# Side-chain changes in a nanobody against an ArnR1-like winged helix-turn-helix protein

The site on this ArnR1-like winged helix-turn-helix domain-containing protein from Nitrososphaeria mixes exposed aromatic and aliphatic side chains with charged ones, many of them acidic. A binder must cover the nonpolar surface without burying charges that have no partner. All structures and binding effects here are computed predictions and may be mistaken.

Target sequence: MDDFNFANKDVQYLADRLLNKLYIESKGDEWISIPIVPLYNKILEQTTEPPDDLLKKHVLQCLAGEGFIEIDHALEEIHITYEGKRYLNKVPSLS

Starting nanobody: QVQLQESGGGLVQPGGSLRLSCAASGLTSSSYLIGWFRQAPGKEREFVAMIVWSLGIADYADSVKGRFTISRDNGKNTVYLQMDSLKPEDTAVYYCAAREYSGLGDFLPENIDSWGQGTQVTVSS

In silico complex, binder last:
Amino acid sequence: MDDFNFANKDVQYLADRLLNKLYIESKGDEWISIPIVPLYNKILEQTTEPPDDLLKKHVLQCLAGEGFIEIDHALEEIHITYEGKRYLNKVPSLS
Amino acid sequence: QVQLQESGGGLVQPGGSLRLSCAASGLTSSSYLIGWFRQAPGKEREFVAMIVWSLGIADYADSVKGRFTISRDNGKNTVYLQMDSLKPEDTAVYYCAAREYSGLGDFLPENIDSWGQGTQVTVSS
């Protein structure tokens, strides 16, 4: 998974933002789960036309399919994986 | 090549408001980041705000969060920066900037594909 690239750049943008925010909120700890809705709310803060729920769900499915996150469907929480952190180290930082 | 033209700058008192516009032409895809940098005399250009053209997702510098709002109008190929609660430290030349998305961290001055010519914003009593 060295060159992760969704076919749709919108999906890729949201996936990158969500994964990066998850890393920040969990402090990179793979054992820390973060609620999905508050996490999306933080990356979409002050967004005038936020993405719809289908796109948001698709992004989560893509990240889980690449093995970058694990989804707890009962709690609607996610946590980052080792592979998710490896991917982020290759993406230029917004820092 | 994307071309950008800013307008809406001017002189305003502290606490006042301005709305900047950036008309974009030559957008060849939906995958652009478009936004604003500003540069005060003797300082480096600093990030102010950006919007993902296709998604409408915005990001802001901490110094302007809650005071500035970026938006876009797809029908007019225009990005707007609504600046409220203006302070003297907001005084700068404001530049519209565009970059085709290729990854996180693309919206840095050294990575910008196209710059506007700038519009002066002055906040003074």

Numbering is sequential along each chain and follows no antibody scheme. Initially, the nanobody's Leu33, Val52, Ile57 and Tyr101 surrounded target Tyr13. Each step was compared with the baseline, the best design up to that point.

## 1. D59F

D59F was predicted to bind more tightly and became the baseline. In CDR2, Asp59 had formed a salt bridge with target Arg17. The pose shifted, and Phe59 lay against target Tyr13, Leu44, Gln46 and Thr47. Burying an aromatic ring there probably outweighed the lost ion pair, although the shift also rearranged other contacts.

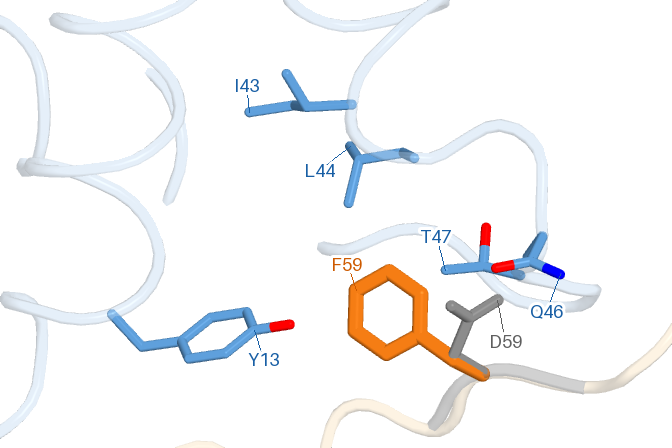
D59F near target Tyr13, Leu44, Gln46 and Thr47, with the old binder overlaid on the new pose (old side chain gray, new orange, target residues blue). Here and below, any dashes link polar atoms that lie close in one sampled model; the text follows the consensus of the predictions, so the two can differ.

## 2. S31Q/S102E

The S31Q/S102E variant was predicted to bind far more weakly and was discarded. Ser31 in CDR1 had only grazed target Lys9, and Ser102 in CDR3 had brushed target Phe4 and Pro92. No reliable pose emerged. A carboxylate may suit those nonpolar neighbours poorly, but the two changes were not separated.

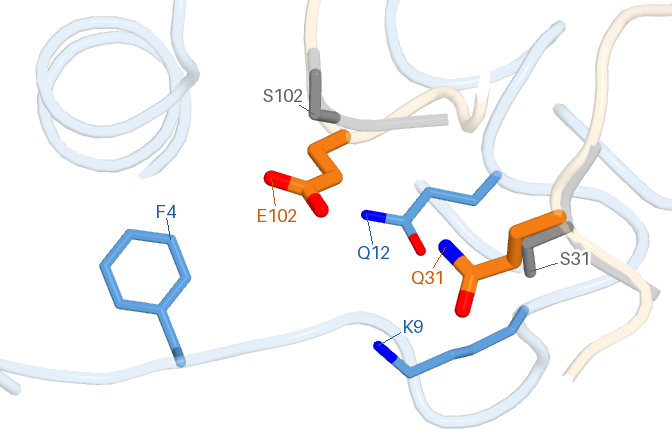
S31Q/S102E with target Phe4, Lys9 and Gln12.

## 3. S31Q/I57V

Pairing S31Q with I57V also gave much weaker predicted binding, and the baseline stood. Ile57 in CDR2 had rested on target Pro51, and valine is one carbon shorter. The complex could not be placed with confidence, an effect that the modest original contacts did not explain.

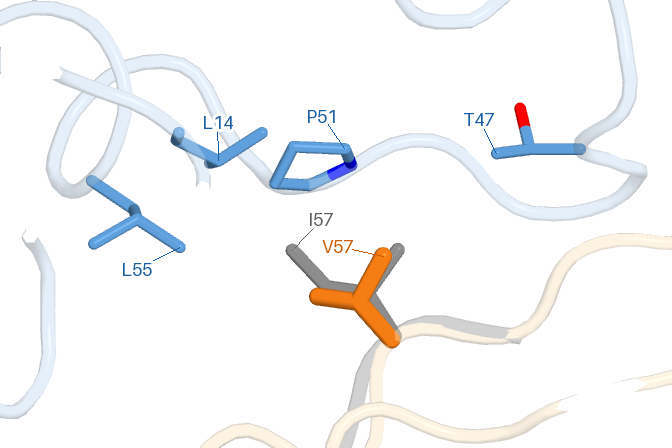
I57V overlaid on the earlier pose, beside target Leu14, Thr47, Pro51 and Leu55.

## 4. S31Q/R99Q

S31Q/R99Q was predicted to bind more tightly, and both changes were kept. Gln31 reached further than serine, lying against target Lys9 and hydrogen bonding to target Asp10. Position 99 in CDR3 made no lasting contact as either residue, while binder Leu104 lost its contacts with target Arg17, Asn20 and Pro92. The new hydrogen bond may have helped, but an indirect effect of removing the arginine was also possible.

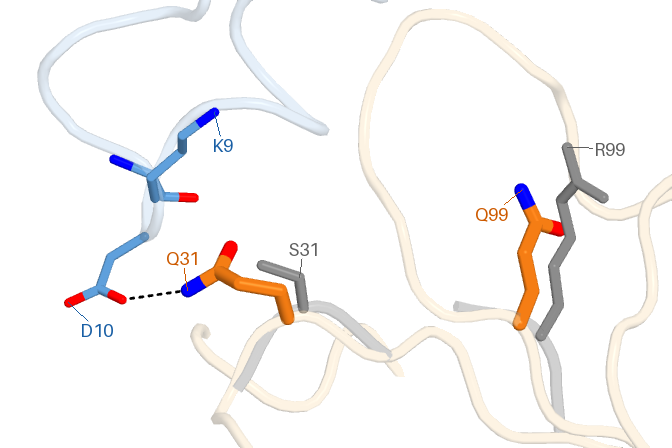
S31Q/R99Q with target Lys9 and Asp10.

## 5. S102D

With S102D alone, the nanobody was predicted to bind far more weakly, so serine stayed. Ser102 had lightly touched target Asn5 and Gln12, and the variant had no dependable pose. Both acidic replacements at this position had now fared badly, perhaps through repulsion from the target's aspartate-rich N-terminus.

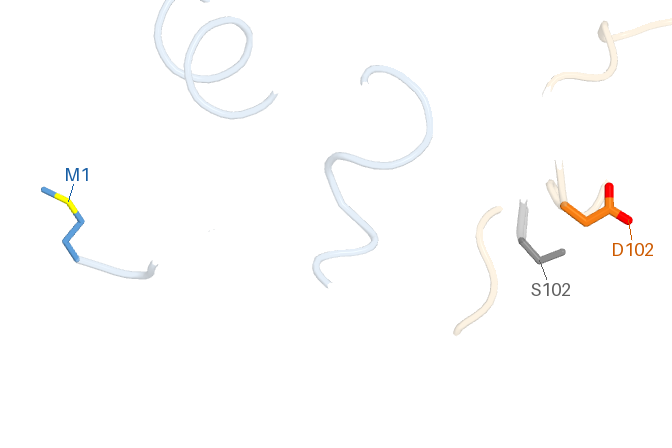
S102D with target Met1.

## 6. G103E

G103E was predicted to bind much more weakly and was dropped. Gly103 in CDR3 had sat at the edge of target Gln12 and Asp16. The variant yielded no convincing complex. Glutamate plausibly crowded this spot and brought a negative charge close to Asp16.

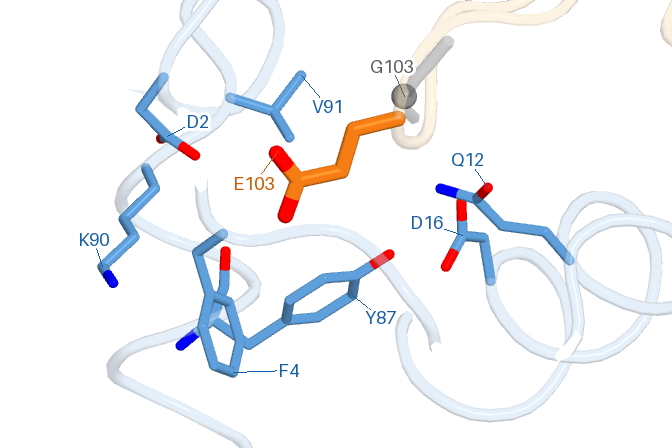
G103E overlaid on the earlier pose, near target Phe4, Gln12, Asp16 and Tyr87.

## 7. Q31T/F59D

Predicted binding was weaker for Q31T/F59D, which was not retained. Thr31 preserved the contact with target Lys9 and hydrogen bonded to both the side chain and backbone of target Asp10. Asp59, however, gave up the ring's packing against target Tyr13, Arg17, Leu44, Gln46 and Thr47, and in a shifted pose only skimmed Arg17. Given step 1, losing phenylalanine was the likelier cause.

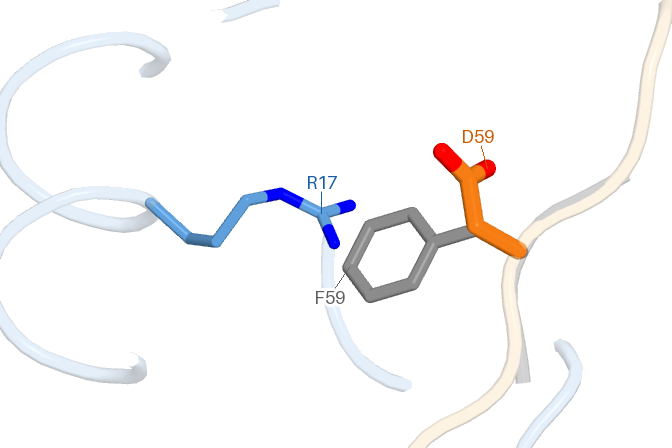
F59D beside target Arg17, with the old binder overlaid on the new pose.

## 8. F59H/G105L

F59H/G105L was predicted to bind far more weakly and was set aside. Histidine put a smaller, more polar ring where Phe59 had covered the patch around target Tyr13 and Leu44. Leucine added bulk in CDR3, where Gly105 had scarcely met target Ser93. The pose became uncertain, and either change could have been responsible.

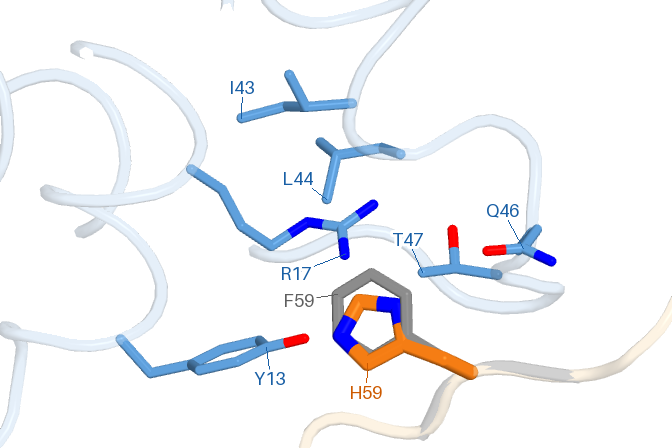
F59H overlaid on the earlier pose, among target Tyr13, Arg17, Leu44 and Thr47.

## 9. Y101V

Y101V led to much weaker predicted binding, and tyrosine was retained. Tyr101 in CDR3 had packed against target Gln12, Tyr13 and Asp16 while hydrogen bonding to Asp16. Valine offers neither the broad ring nor the hydroxyl, which probably explained why no reliable pose remained.

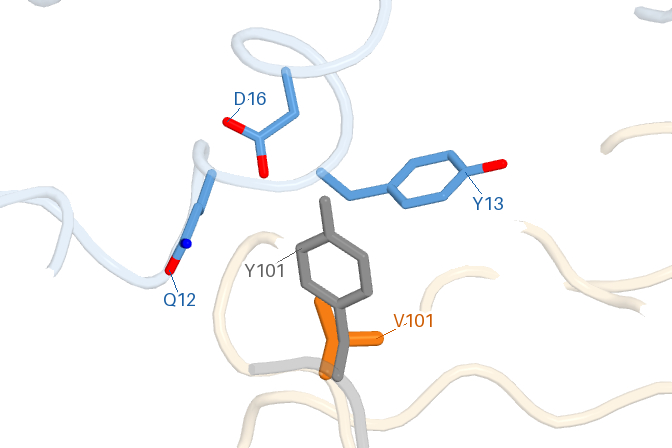
Y101V overlaid on the earlier pose, facing target Gln12, Tyr13 and Asp16.

## 10. G103N

The G103N variant was predicted to bind far more weakly and was rejected. Like glutamate, neutral asparagine gave no trustworthy pose when it replaced the glycine beside target Gln12 and Asp16. Charge alone therefore seemed an insufficient explanation. Limited room, or a need for glycine's flexible backbone, fitted both results.

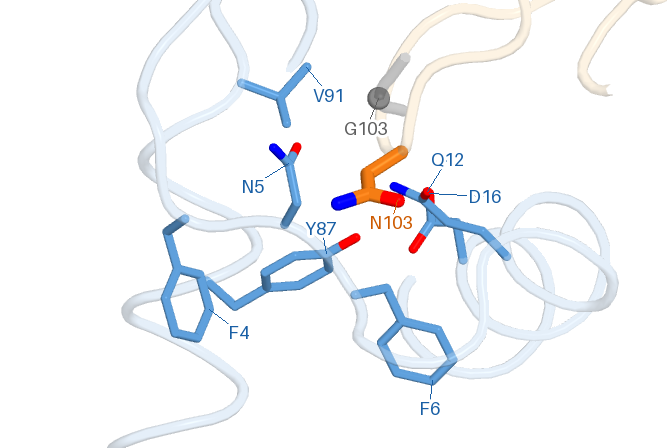
G103N overlaid on the earlier pose, near target Phe4, Gln12, Asp16 and Tyr87.

## 11. L55N/Y101L

Together, L55N and Y101L were predicted to make the nanobody bind much more weakly, and neither was kept. Binder Leu55 in CDR2 had contacted the target's Asp10, Val11 and Leu55. Asparagine made that position polar, while leucine removed Tyr101's ring and its hydrogen bond to target Asp16. The lack of a credible pose echoed step 9, so the cost of Asn55 itself remained unknown.

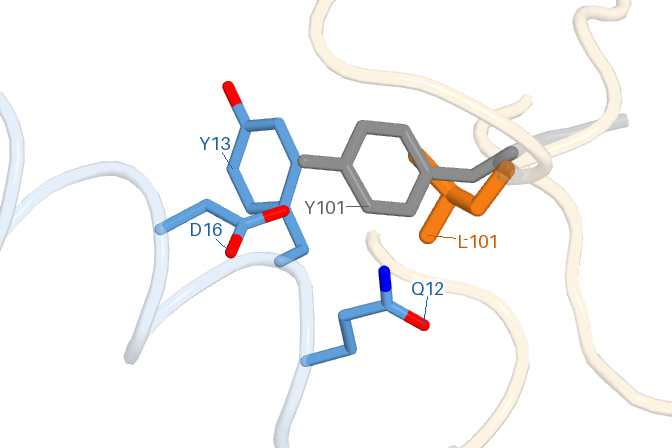
Y101L overlaid on the earlier pose, facing target Gln12, Tyr13 and Asp16.

## 12. L33N/G105A

L33N/G105A was predicted to bind more weakly, leaving the baseline unchanged. In CDR1, Asn33 still touched target Tyr13, as leucine had. Ala105, replacing a glycine that grazed target Ser93, made a backbone hydrogen bond to target Arg17. Meanwhile, binder Ser30 and Leu55 lost contact with target Asp10. A polar amide may cover Tyr13 less well than leucine, although neither change was tested alone.

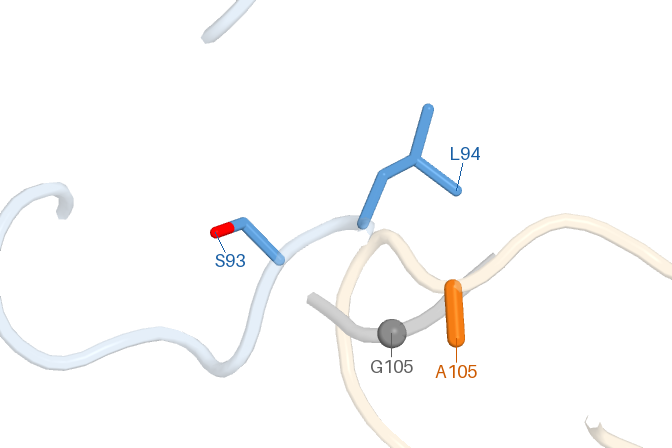
G105A with target Ser93 and Leu94.

## 13. S30M/L33R

For S30M/L33R, predicted binding was far weaker, and the pair was abandoned. Methionine removed the hydroxyl through which Ser30 in CDR1 had hydrogen bonded to target Asp10. Arginine put a long, charged side chain where Leu33 had met target Tyr13. No well-defined pose resulted, and either change may have contributed.

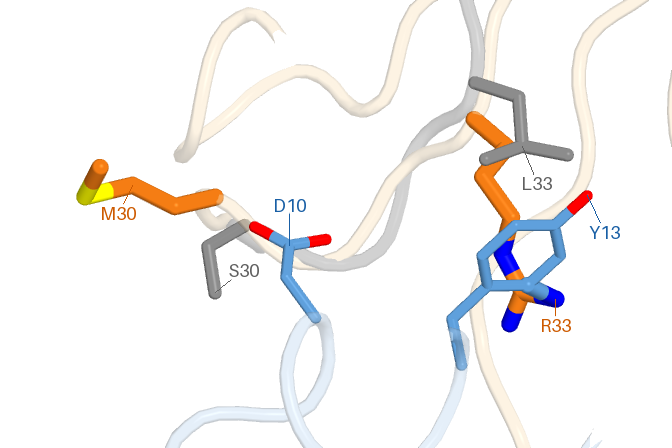
S30M/L33R with target Asp10 and Tyr13.

## 14. L104G

L104G was predicted to bind more tightly and was carried forward. Leu104 in CDR3 had packed against target Val91 and Leu94. Gly104 instead made a backbone hydrogen bond to target Asp16, and binder Asp106 gained one to the backbone of target Ser95. Removing the side chain apparently let the loop settle into polar contacts worth more than the lost packing.

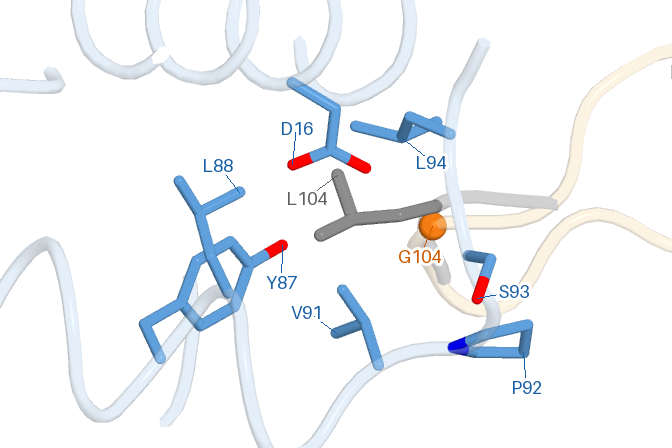
L104G with target Asp16, Val91, Pro92 and Leu94.

## 15. I57V/L108T

The I57V/L108T variant was predicted to bind more tightly and became the baseline. Val57 touched target Pro51 just as isoleucine had, and position 108 in CDR3 had no persistent target contact before or after. The contacts did not account for the gain. I57V had also been part of the much weaker prediction in step 3, so its effect may depend on the surrounding sequence.

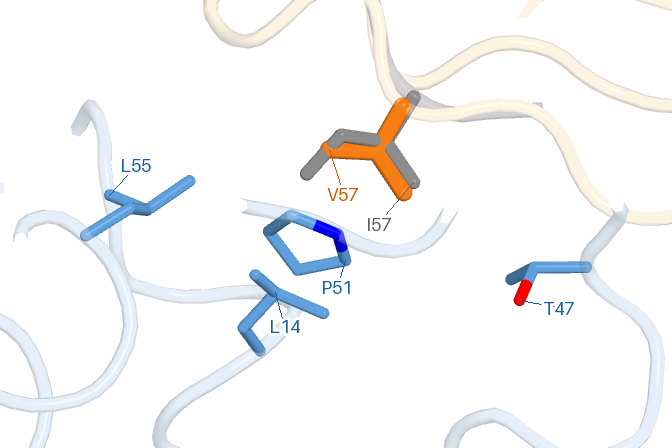
I57V with target Leu14, Thr47, Pro51 and Leu55.

## 16. V57I/G103D

V57I/G103D was predicted to bind more weakly and was not adopted. Ile57 kept the contact with target Pro51. Gly103 had been loosely surrounded by target Phe4, Gln12, Asp16, Tyr87, Val91 and Pro92, whereas Asp103 brushed only the last two. Binder Gly104 also lost its hydrogen bond to target Asp16. This was consistent with a side chain at 103 displacing the loop, though V57I may have contributed.

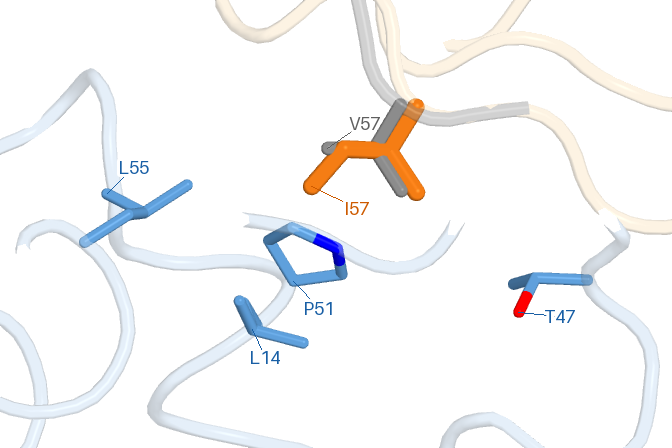
V57I with target Leu14, Thr47, Pro51 and Leu55.

## 17. G104L

Restoring leucine with G104L gave weaker predicted binding, so glycine stayed. Leu104 packed against target Asp16 and Leu88, but the backbone hydrogen bond to Asp16 disappeared. In agreement with step 14, a close backbone approach seemed more valuable here than added hydrophobic bulk.

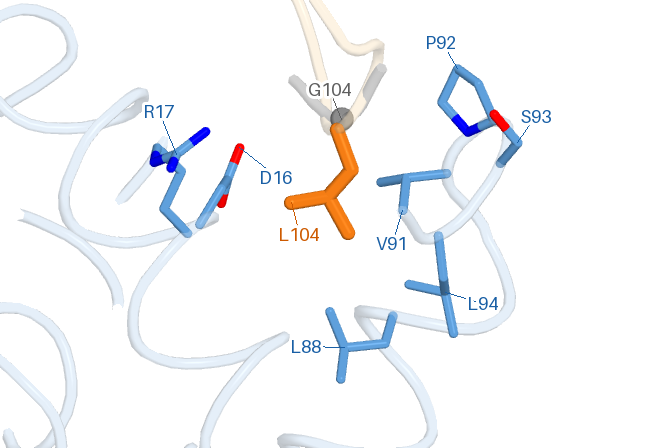
G104L with target Asp16, Arg17, Leu88 and Val91.

## What the predictions favor at this site

The best design came from step 15 and carried S31Q/I57V/D59F/R99Q/L104G/L108T. It had a confidently modelled interface and was predicted to bind far more tightly than the starting nanobody.

Final nanobody: QVQLQESGGGLVQPGGSLRLSCAASGLTSSQYLIGWFRQAPGKEREFVAMIVWSLGVAFYADSVKGRFTISRDNGKNTVYLQMDSLKPEDTAVYYCAAQEYSGGGDFTPENIDSWGQGTQVTVSS

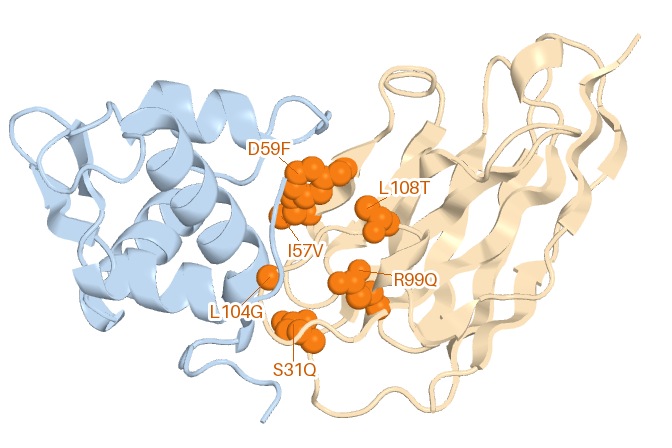
The final complex, with the target pale blue, the binder pale orange and side chains that differ from the start as orange spheres.

The predictions favored nonpolar and aromatic cover for target Tyr13, supplied by binder Leu33, Met50, Val52, Phe59 and Tyr101. Single changes supported phenylalanine over aspartate at 59, and tyrosine, with its hydrogen bond to target Asp16, over valine at 101. Binder Leu55 and Val57 extended the nonpolar surface to target Val11, Leu14 and Pro51.

Polar contacts bordered this core. Binder Ser54 hydrogen bonded to the backbone of target Asp10, framework Tyr60 and Lys65 engaged target Glu45 to Thr48, and binder Asp106 formed a salt bridge with target Arg17. These binder positions were never varied, and Gln31 had no steady contact in the final model.

In CDR3, the predictions favored small residues from 102 to 105, most clearly glycine at 103 and 104. Ser102 hydrogen bonded to the backbone of target Asp2, while the backbones of Gly104 and Gly105 bonded to target Asp16 and Pro92, respectively. The changes to avoid were acidic side chains at 102, added bulk at 103 or 104, loss of the aromatic residues at 59 and 101 and, less certainly, polar replacements for Leu33.